# Tuning a minibinder against a psyllid Tprkb-like protein

The surface this minibinder covers is mostly helical, with a short stretch of strand and a few loops, and it mixes hydrophobic side chains with charged ones. It belongs to the EKC/KEOPS complex subunit Tprkb-like from Psyllidae.

Target sequence: MIDNIHQTPLENKSHIAYQVLLTNVKNTKQLRELIFANQLNCCLIKPKLIVDPWIVSVAANRALESELANTMITKSIYTETLYNLSSSKNISESLKQFSVQDDESDVLAMVITCDVTGEEMGNVIKQIEGNIVPIEKLKDIVDEKLVCKLHGINEKELKVSDLSNSVLAHMSYKEFK

The binder has 63 residues and three helices, and starts as: DIEEIILEIITAPSESEARRLIEKYRDKLEKKVGPEKFEFKARLLVYAFSIRRARNRGRFRSR

Predicted structure:
Amino acid sequence: MIDNIHQTPLENKSHIAYQVLLTNVKNTKQLRELIFANQLNCCLIKPKLIVDPWIVSVAANRALESELANTMITKSIYTETLYNLSSSKNISESLKQFSVQDDESDVLAMVITCDVTGEEMGNVIKQIEGNIVPIEKLKDIVDEKLVCKLHGINEKELKVSDLSNSVLAHMSYKEFK
Amino acid sequence: DIEEIILEIITAPSESEARRLIEKYRDKLEKKVGPEKFEFKARLLVYAFSIRRARNRGRFRSR
Repeated sequence: MIDNIHQTPLENKSHIAYQVLLTNVKNTKQLRELIFANQLNCCLIKPKLIVDPWIVSVAANRALESELANTMITKSIYTETLYNLSSSKNISESLKQFSVQDDESDVLAMVITCDVTGEEMGNVIKQIEGNIVPIEKLKDIVDEKLVCKLHGINEKELKVSDLSNSVLAHMSYKEFK
Repeated sequence: DIEEIILEIITAPSESEARRLIEKYRDKLEKKVGPEKFEFKARLLVYAFSIRRARNRGRFRSR
């Protein structure tokens, strides 16, 4: 059940970012309601906008480090992660773009935690009515043209760099705007 | 220009080269964010580099 969990140690070595890709999710609306009610602690990200789970790991690390430095601009590390995934400095636009919506059935679930056992992510997964799939299936879901549009990545840039590196660069450029 | 600098840092062949590039371009990068925020943002950039490097070696791939 938890065999398809992607995990990345964060810069703060006591924390790990866990990611699970799910398809055919039937209760996205309920999940979003639970998150807004603080009854489910996770981030639900649109997989069609995620070229590579490493990108989510970088956004999550930035969110945790901002929390630890008391410099977050959103209300939680999960909304901060969504903001950090975006090249836009508009908070509302970023959250709307990257957070799954009620009618979506492909979900990239992410948890930031000190729990090295994976139990916290396991408990989140139990509440999701959907199919866990290998994280490598992101390649089949991602809309690369939309990703390029959202980040302002052009064809000339892609000739000298892969898309994942370009997205990372554009996300990081936002921090220097 | 800044976008190209950041891409160069993230895709550097080593951590020491990434850090050297950050220092090489400090004036341009610091001008954008101010000196009080520069060190924090530079540290986050080194983490992005380290994740990109680990991705290329396949260490964080799901099984």

Structures and binding outcomes alike come from computational prediction, not measurement. Each design is made from the best one so far, the current lead, and compared with it. All substitutions are in the binder.

## Design 1: p.Leu44Ala

Versus the current lead, the p.Leu44Ala variant is predicted to be a far weaker binder. Leu44, on binder helix 3, rests against target Arg62 and Glu65, whereas alanine only grazes Arg62. Binder Arg52 also loses contact with target Asn165. Charged side chains have hydrocarbon stems that offer packing surface, and alanine is probably too short to cover them.

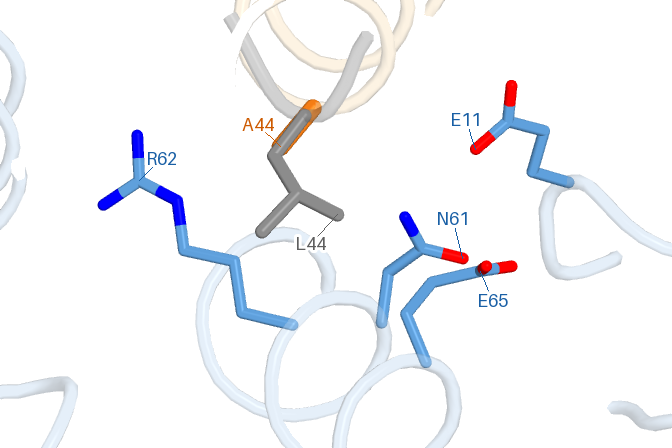
The p.Leu44Ala site, with the old side chain gray, the new one orange, and target Glu11, Asn61, Arg62 and Glu65 blue. Here and below, any dashes link polar atoms that lie close in one sampled model; the description keeps to bonds found in a majority of the models.

## Design 2: p.Tyr47Lys

The computed verdict on p.Tyr47Lys is greatly reduced binding. On helix 3, Tyr47 hydrogen-bonds to the backbone of target Pro9 and lies against Leu10, Glu11 and Asn61. Lysine instead forms salt bridges with target Glu11 and Glu65. The binder shifts, and helix 1 loses contacts with target Ala169 and Ser172. The ring and its hydroxyl seem to position the binder in a way the new charge pairs cannot.

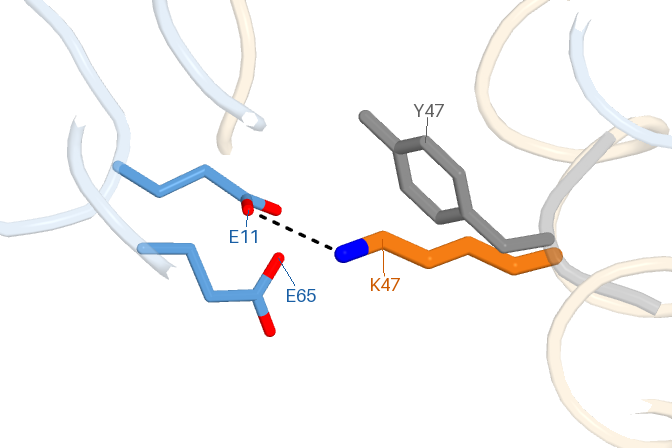
The p.Tyr47Lys site with target Glu11 and Glu65, the old binder overlaid on the new pose.

## Design 3: p.Ile10Pro

All told, the p.Ile10Pro variant is expected to bind the target more weakly. Proline keeps isoleucine's contacts with target Leu168 and Ala169, but its helix 1 neighbours Ile2, Ile6 and Thr11 lose theirs with target Tyr173, Ala169 and Asn165, respectively. Proline cannot donate a backbone hydrogen bond, so it may distort the helix enough to outweigh contacts gained elsewhere.

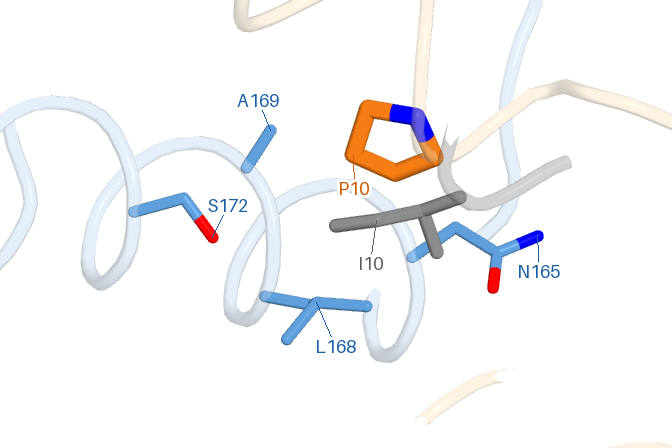
The p.Ile10Pro site beside target Asn165, Leu168, Ala169 and Ser172.

## Design 4: p.Leu29Phe and p.Ala48Leu

Predicted binding with p.Leu29Phe and p.Ala48Leu worsens sharply. In the current lead, Leu29 on helix 2 meets target Phe176, and Ala48 on helix 3 brushes target Val58 and Ser172. The variant cannot be placed reliably on the target, so its contacts are unknown. Crowding is plausible because both side chains grow, but neither can be singled out.

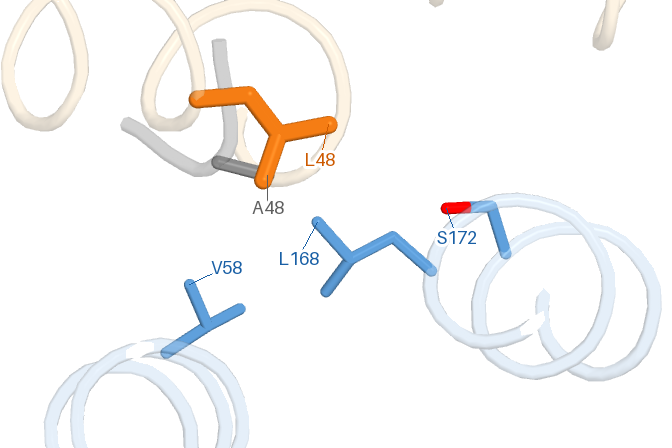
The p.Ala48Leu site with target Val58, Leu168 and Ser172.

## Design 5: p.Phe40Tyr and p.Leu44Phe

With p.Phe40Tyr and p.Leu44Phe, this binder is modelled to grip the target worse. On helix 3, Tyr40 keeps phenylalanine's contact with target Glu65, leaves Ala69, and adds hydrogen bonds to Arg62 and Ser66. Binder Phe44 stays on target Arg62 and trades Glu65 for Val58, Met171, Ser172 and Glu175.

Meanwhile, binder Tyr47 loses its hydrogen bond to target Pro9, and binder Arg43 its packing against target Glu11. The added bulk may disturb the helix's fit, though the two substitutions cannot be separated.

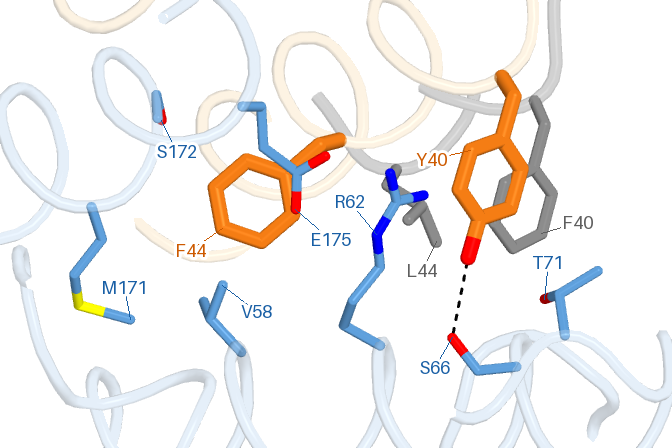
The p.Phe40Tyr and p.Leu44Phe sites with target residues including Val58, Arg62, Ser66 and Glu175.

## Design 6: p.Phe40Asp

Versus the current lead, the p.Phe40Asp variant is predicted to be the weaker binder. The ring of binder Phe40 lies against target Glu65 and Ala69, while aspartate finds no lasting partner. A short, negative side chain probably suits this spot poorly, offering little packing surface beside an acidic target residue.

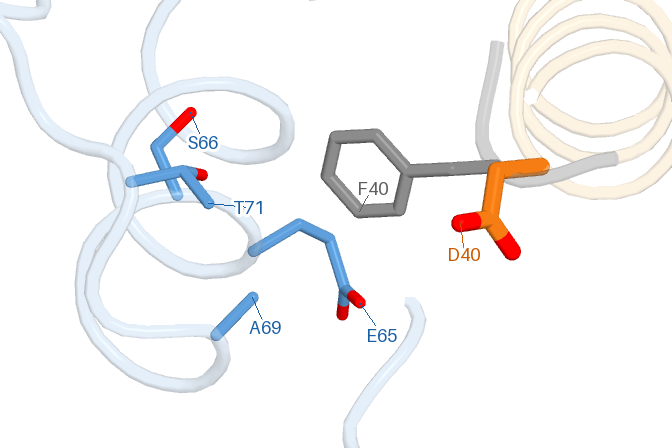
The p.Phe40Asp site near target Glu65, Ser66, Ala69 and Thr71.

## Design 7: p.Leu44Arg and p.Arg59Met

The computed verdict on p.Leu44Arg with p.Arg59Met is essentially unchanged binding. Like leucine, binder Arg44 leans on target Arg62, and it adds salt bridges to Glu65 and Glu175 and a hydrogen bond to Ser66. Further along helix 3, Met59 skims target Asp52 and Trp54, where arginine had no stable contact.

Losses elsewhere, including the hydrogen bond from binder Tyr47 to target Pro9, may offset these gains. The starting design remains the current lead.

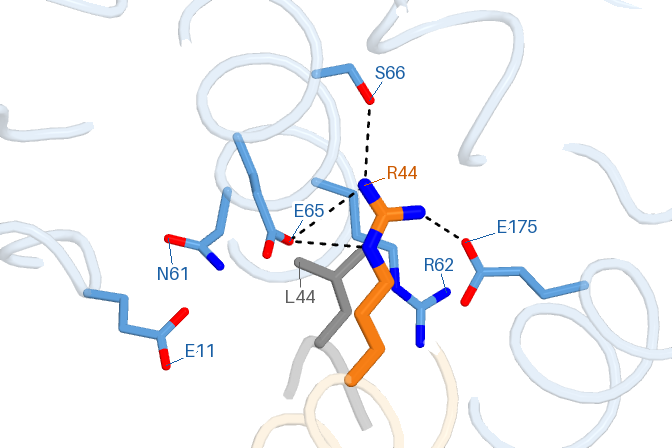
The p.Leu44Arg site with target residues including Arg62, Glu65, Ser66 and Glu175.

## Design 8: p.Glu3Leu and p.Lys32Arg

All told, the variant with p.Glu3Leu and p.Lys32Arg is expected to bind the target more strongly. On helix 1, Glu3 meets only target Tyr173, while leucine also reaches Ala169 and His170. On helix 2, Arg32 sits against target Phe176 as lysine did. The broader hydrophobic packing is a plausible explanation, but neither substitution is tested alone. Both are carried forward.

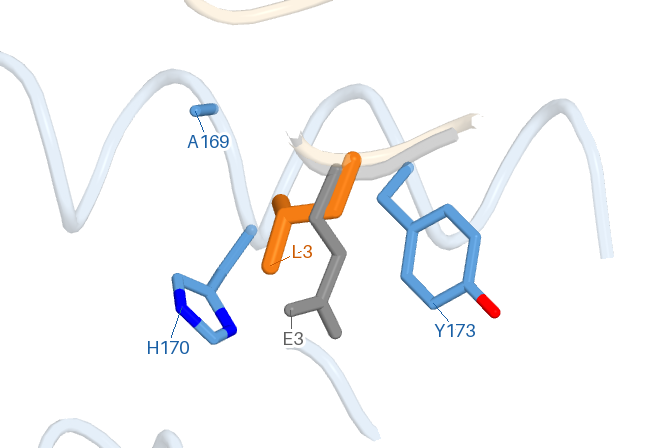
The p.Glu3Leu site beside target Ala169, His170 and Tyr173.

## Design 9: p.Lys41Glu

Predicted binding with p.Lys41Glu improves. Lys41, on helix 3, forms a salt bridge with target Glu175 and touches Phe176. Glutamate pairs with target Arg62 instead, while lying against both Glu175 and Phe176. The new bridge, perhaps helped by binder Ile2 reaching target Phe176, seems to outweigh the like charge of Glu175 nearby. This substitution joins the current lead.

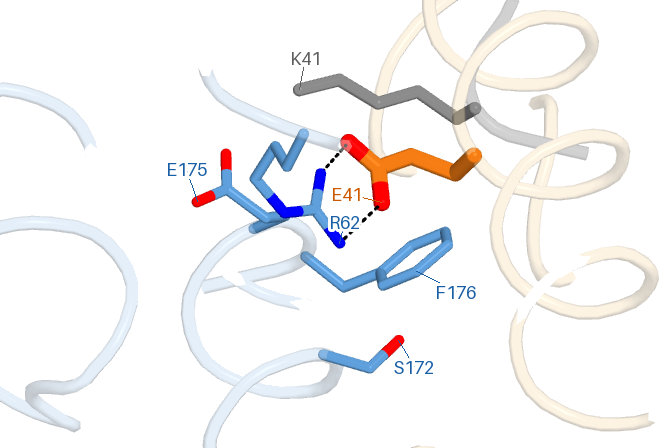
The p.Lys41Glu site with target Arg62, Ser172, Glu175 and Phe176.

## Design 10: p.Phe40Leu

With p.Phe40Leu, this binder is modelled to grip the target about the same. Binder Phe40 now rests only on target Glu65, which leucine just reaches. Taken with the aspartate result, this suggests that hydrophobic character matters more here than the ring itself. Phenylalanine stays.

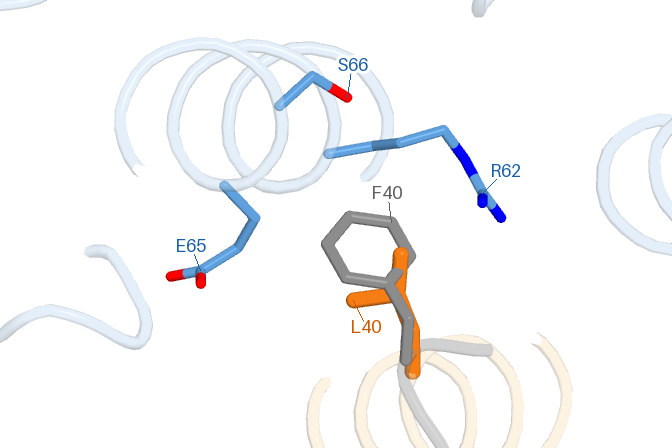
The p.Phe40Leu site near target Arg62, Glu65 and Ser66.

## Design 11: p.Arg43Glu and p.Leu44Gln

Versus the current lead, the variant with p.Arg43Glu and p.Leu44Gln is predicted to be about as good a binder. On helix 3, Glu43 gives up arginine's salt bridges to target Glu11 and Glu65 and puts a like charge near Glu11. Binder Gln44 stays against target Arg62, leaves Glu65 and hydrogen-bonds to Asn61. Either those bridges contribute little or the new contacts compensate. Neither substitution is kept.

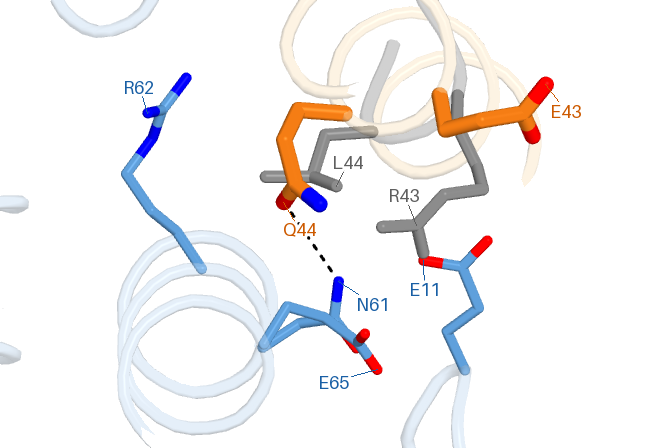
The p.Arg43Glu and p.Leu44Gln sites with target Glu11, Asn61, Arg62 and Glu65.

## Design 12: p.Arg52Val

The computed verdict on p.Arg52Val is improved binding. In the current lead, Arg52 on helix 3 touches target Trp54 and hydrogen-bonds to Asn165. Valine makes only glancing contact with target Asn165 and Leu168, so its own contacts do not explain the gain.

Removing a long, charged side chain may let its neighbours settle: although some contacts disappear, binder Leu7, Tyr47 and Ala54 pick up target Asn165, Val58 and Trp54, respectively. Valine is carried forward.

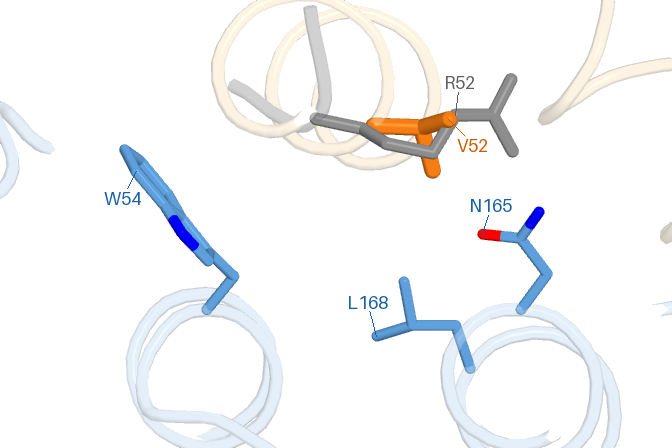
The p.Arg52Val site beside target Trp54, Asn165 and Leu168.

## Design 13: p.Leu44Ile

All told, the p.Leu44Ile variant is expected to bind the target about as well. Isoleucine covers target Arg62 and Glu65 as leucine does, with small adjustments nearby. The site appears to tolerate different branching in a side chain of the same size. The current lead keeps leucine.

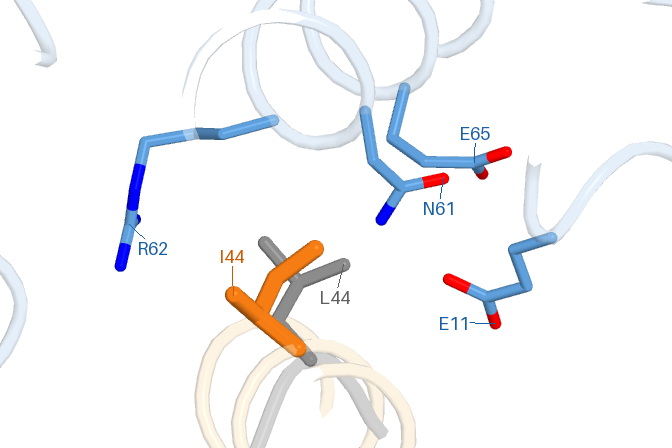
The p.Leu44Ile site with target Glu11, Asn61, Arg62 and Glu65.

## Design 14: p.Ile6Phe

Predicted binding with p.Ile6Phe worsens. Both side chains reach from helix 1 to target Ala169, Ser172, Tyr173 and Phe176. The surrounding contacts reshuffle, however: alongside some gains, binder Ile2 loses target Phe176 and binder Ile10 loses target Leu168. The ring may be too bulky for the helix to sit snugly, and isoleucine stays.

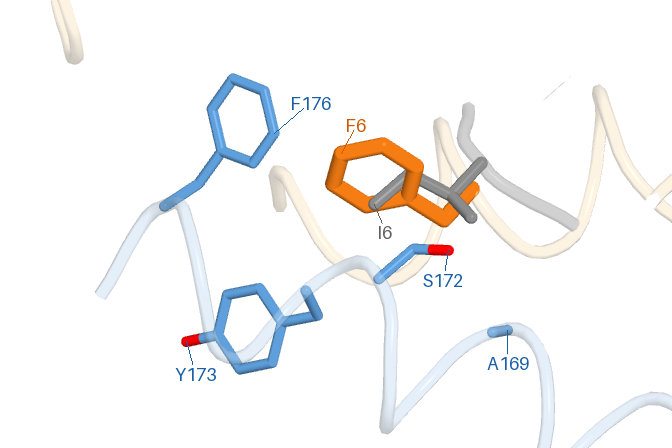
The p.Ile6Phe site among target Ala169, Ser172, Tyr173 and Phe176.

## Design 15: p.Lys37His

With p.Lys37His, this binder is modelled to grip the target about the same. Lys37, on helix 3, forms a salt bridge with target Glu175 but also sits near the target's positive Arg62. Histidine makes no persistent contact, so losing an attraction and a repulsion together may cancel out. Lysine is retained.

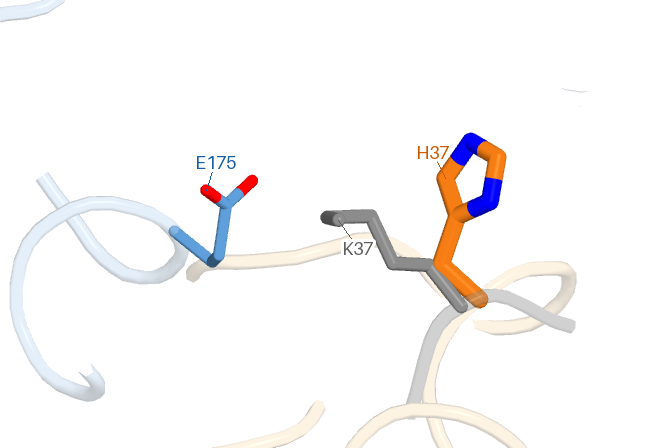
The p.Lys37His site with target Glu175.

## Design 16: p.Arg43Lys

Versus the current lead, the p.Arg43Lys variant is predicted to be a roughly equal binder. Lysine preserves arginine's salt bridge to target Glu65 and its packing against Glu11, but drops the bridge to Glu11. As in design 11, that bridge looks dispensable. The substitution is not adopted.

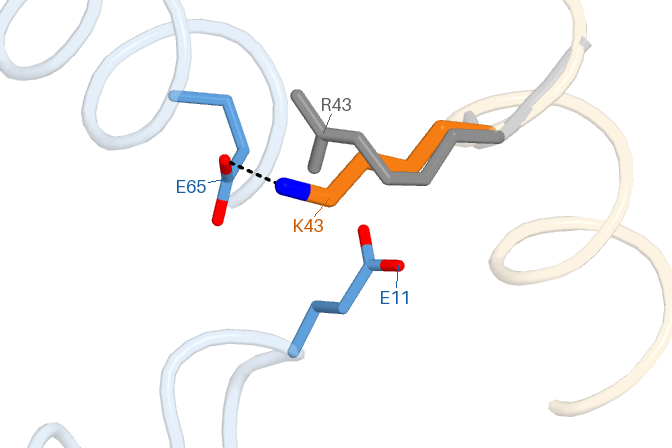
The p.Arg43Lys site beside target Glu11 and Glu65.

## The final design

The best overall is design 12, which carries p.Glu3Leu, p.Lys32Arg, p.Lys41Glu and p.Arg52Val. It is predicted to bind far better than the starting design, and its interface is modelled with confidence.

Final sequence: DILEIILEIITAPSESEARRLIEKYRDKLEKRVGPEKFEFEARLLVYAFSIVRARNRGRFRSR

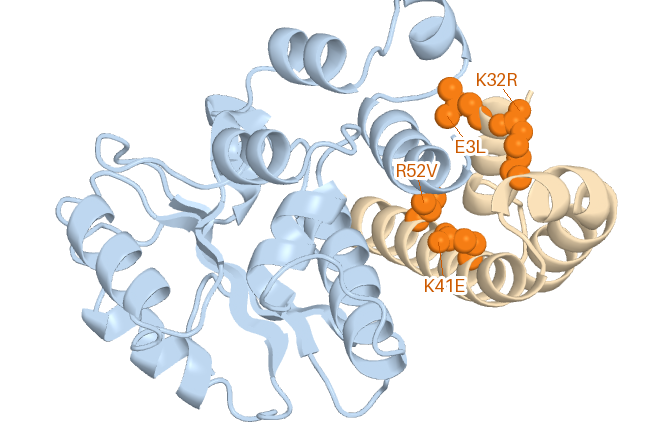
The whole final complex, with the target pale blue, the binder pale orange, and side chains that differ from the start as orange spheres.

## What this target wants from a binder

The predictions favor an aliphatic face on binder helix 1, with Ile2, Leu3, Ile6, Leu7 and Ile10 covering the target helix from Asn165 to Phe176. Binder Leu29, Arg32 and Val33 gather around that same Phe176, although the evidence supports Leu3 and Arg32 only as a pair.

On binder helix 3, they favor tyrosine over lysine at 47, glutamate over lysine at 41 near target Arg62, and valine over arginine at 52. Position 40 suits phenylalanine or leucine. Position 44 seems to need enough length to lie against target Arg62: leucine and isoleucine serve, as do arginine and glutamine in the pairs tried. Positions 37 and 43 appear tolerant. Binder Ile51 and Arg55 both contact target Trp54 but remain untested.

The predictions argue against phenylalanine at binder position 6, proline at 10, aspartate at 40 and alanine at 44, and against the paired enlargements tried at 29 and 48 or at 40 and 44. Across this surface, side chains that fit alongside their neighbours appear to count for more than extra salt bridges.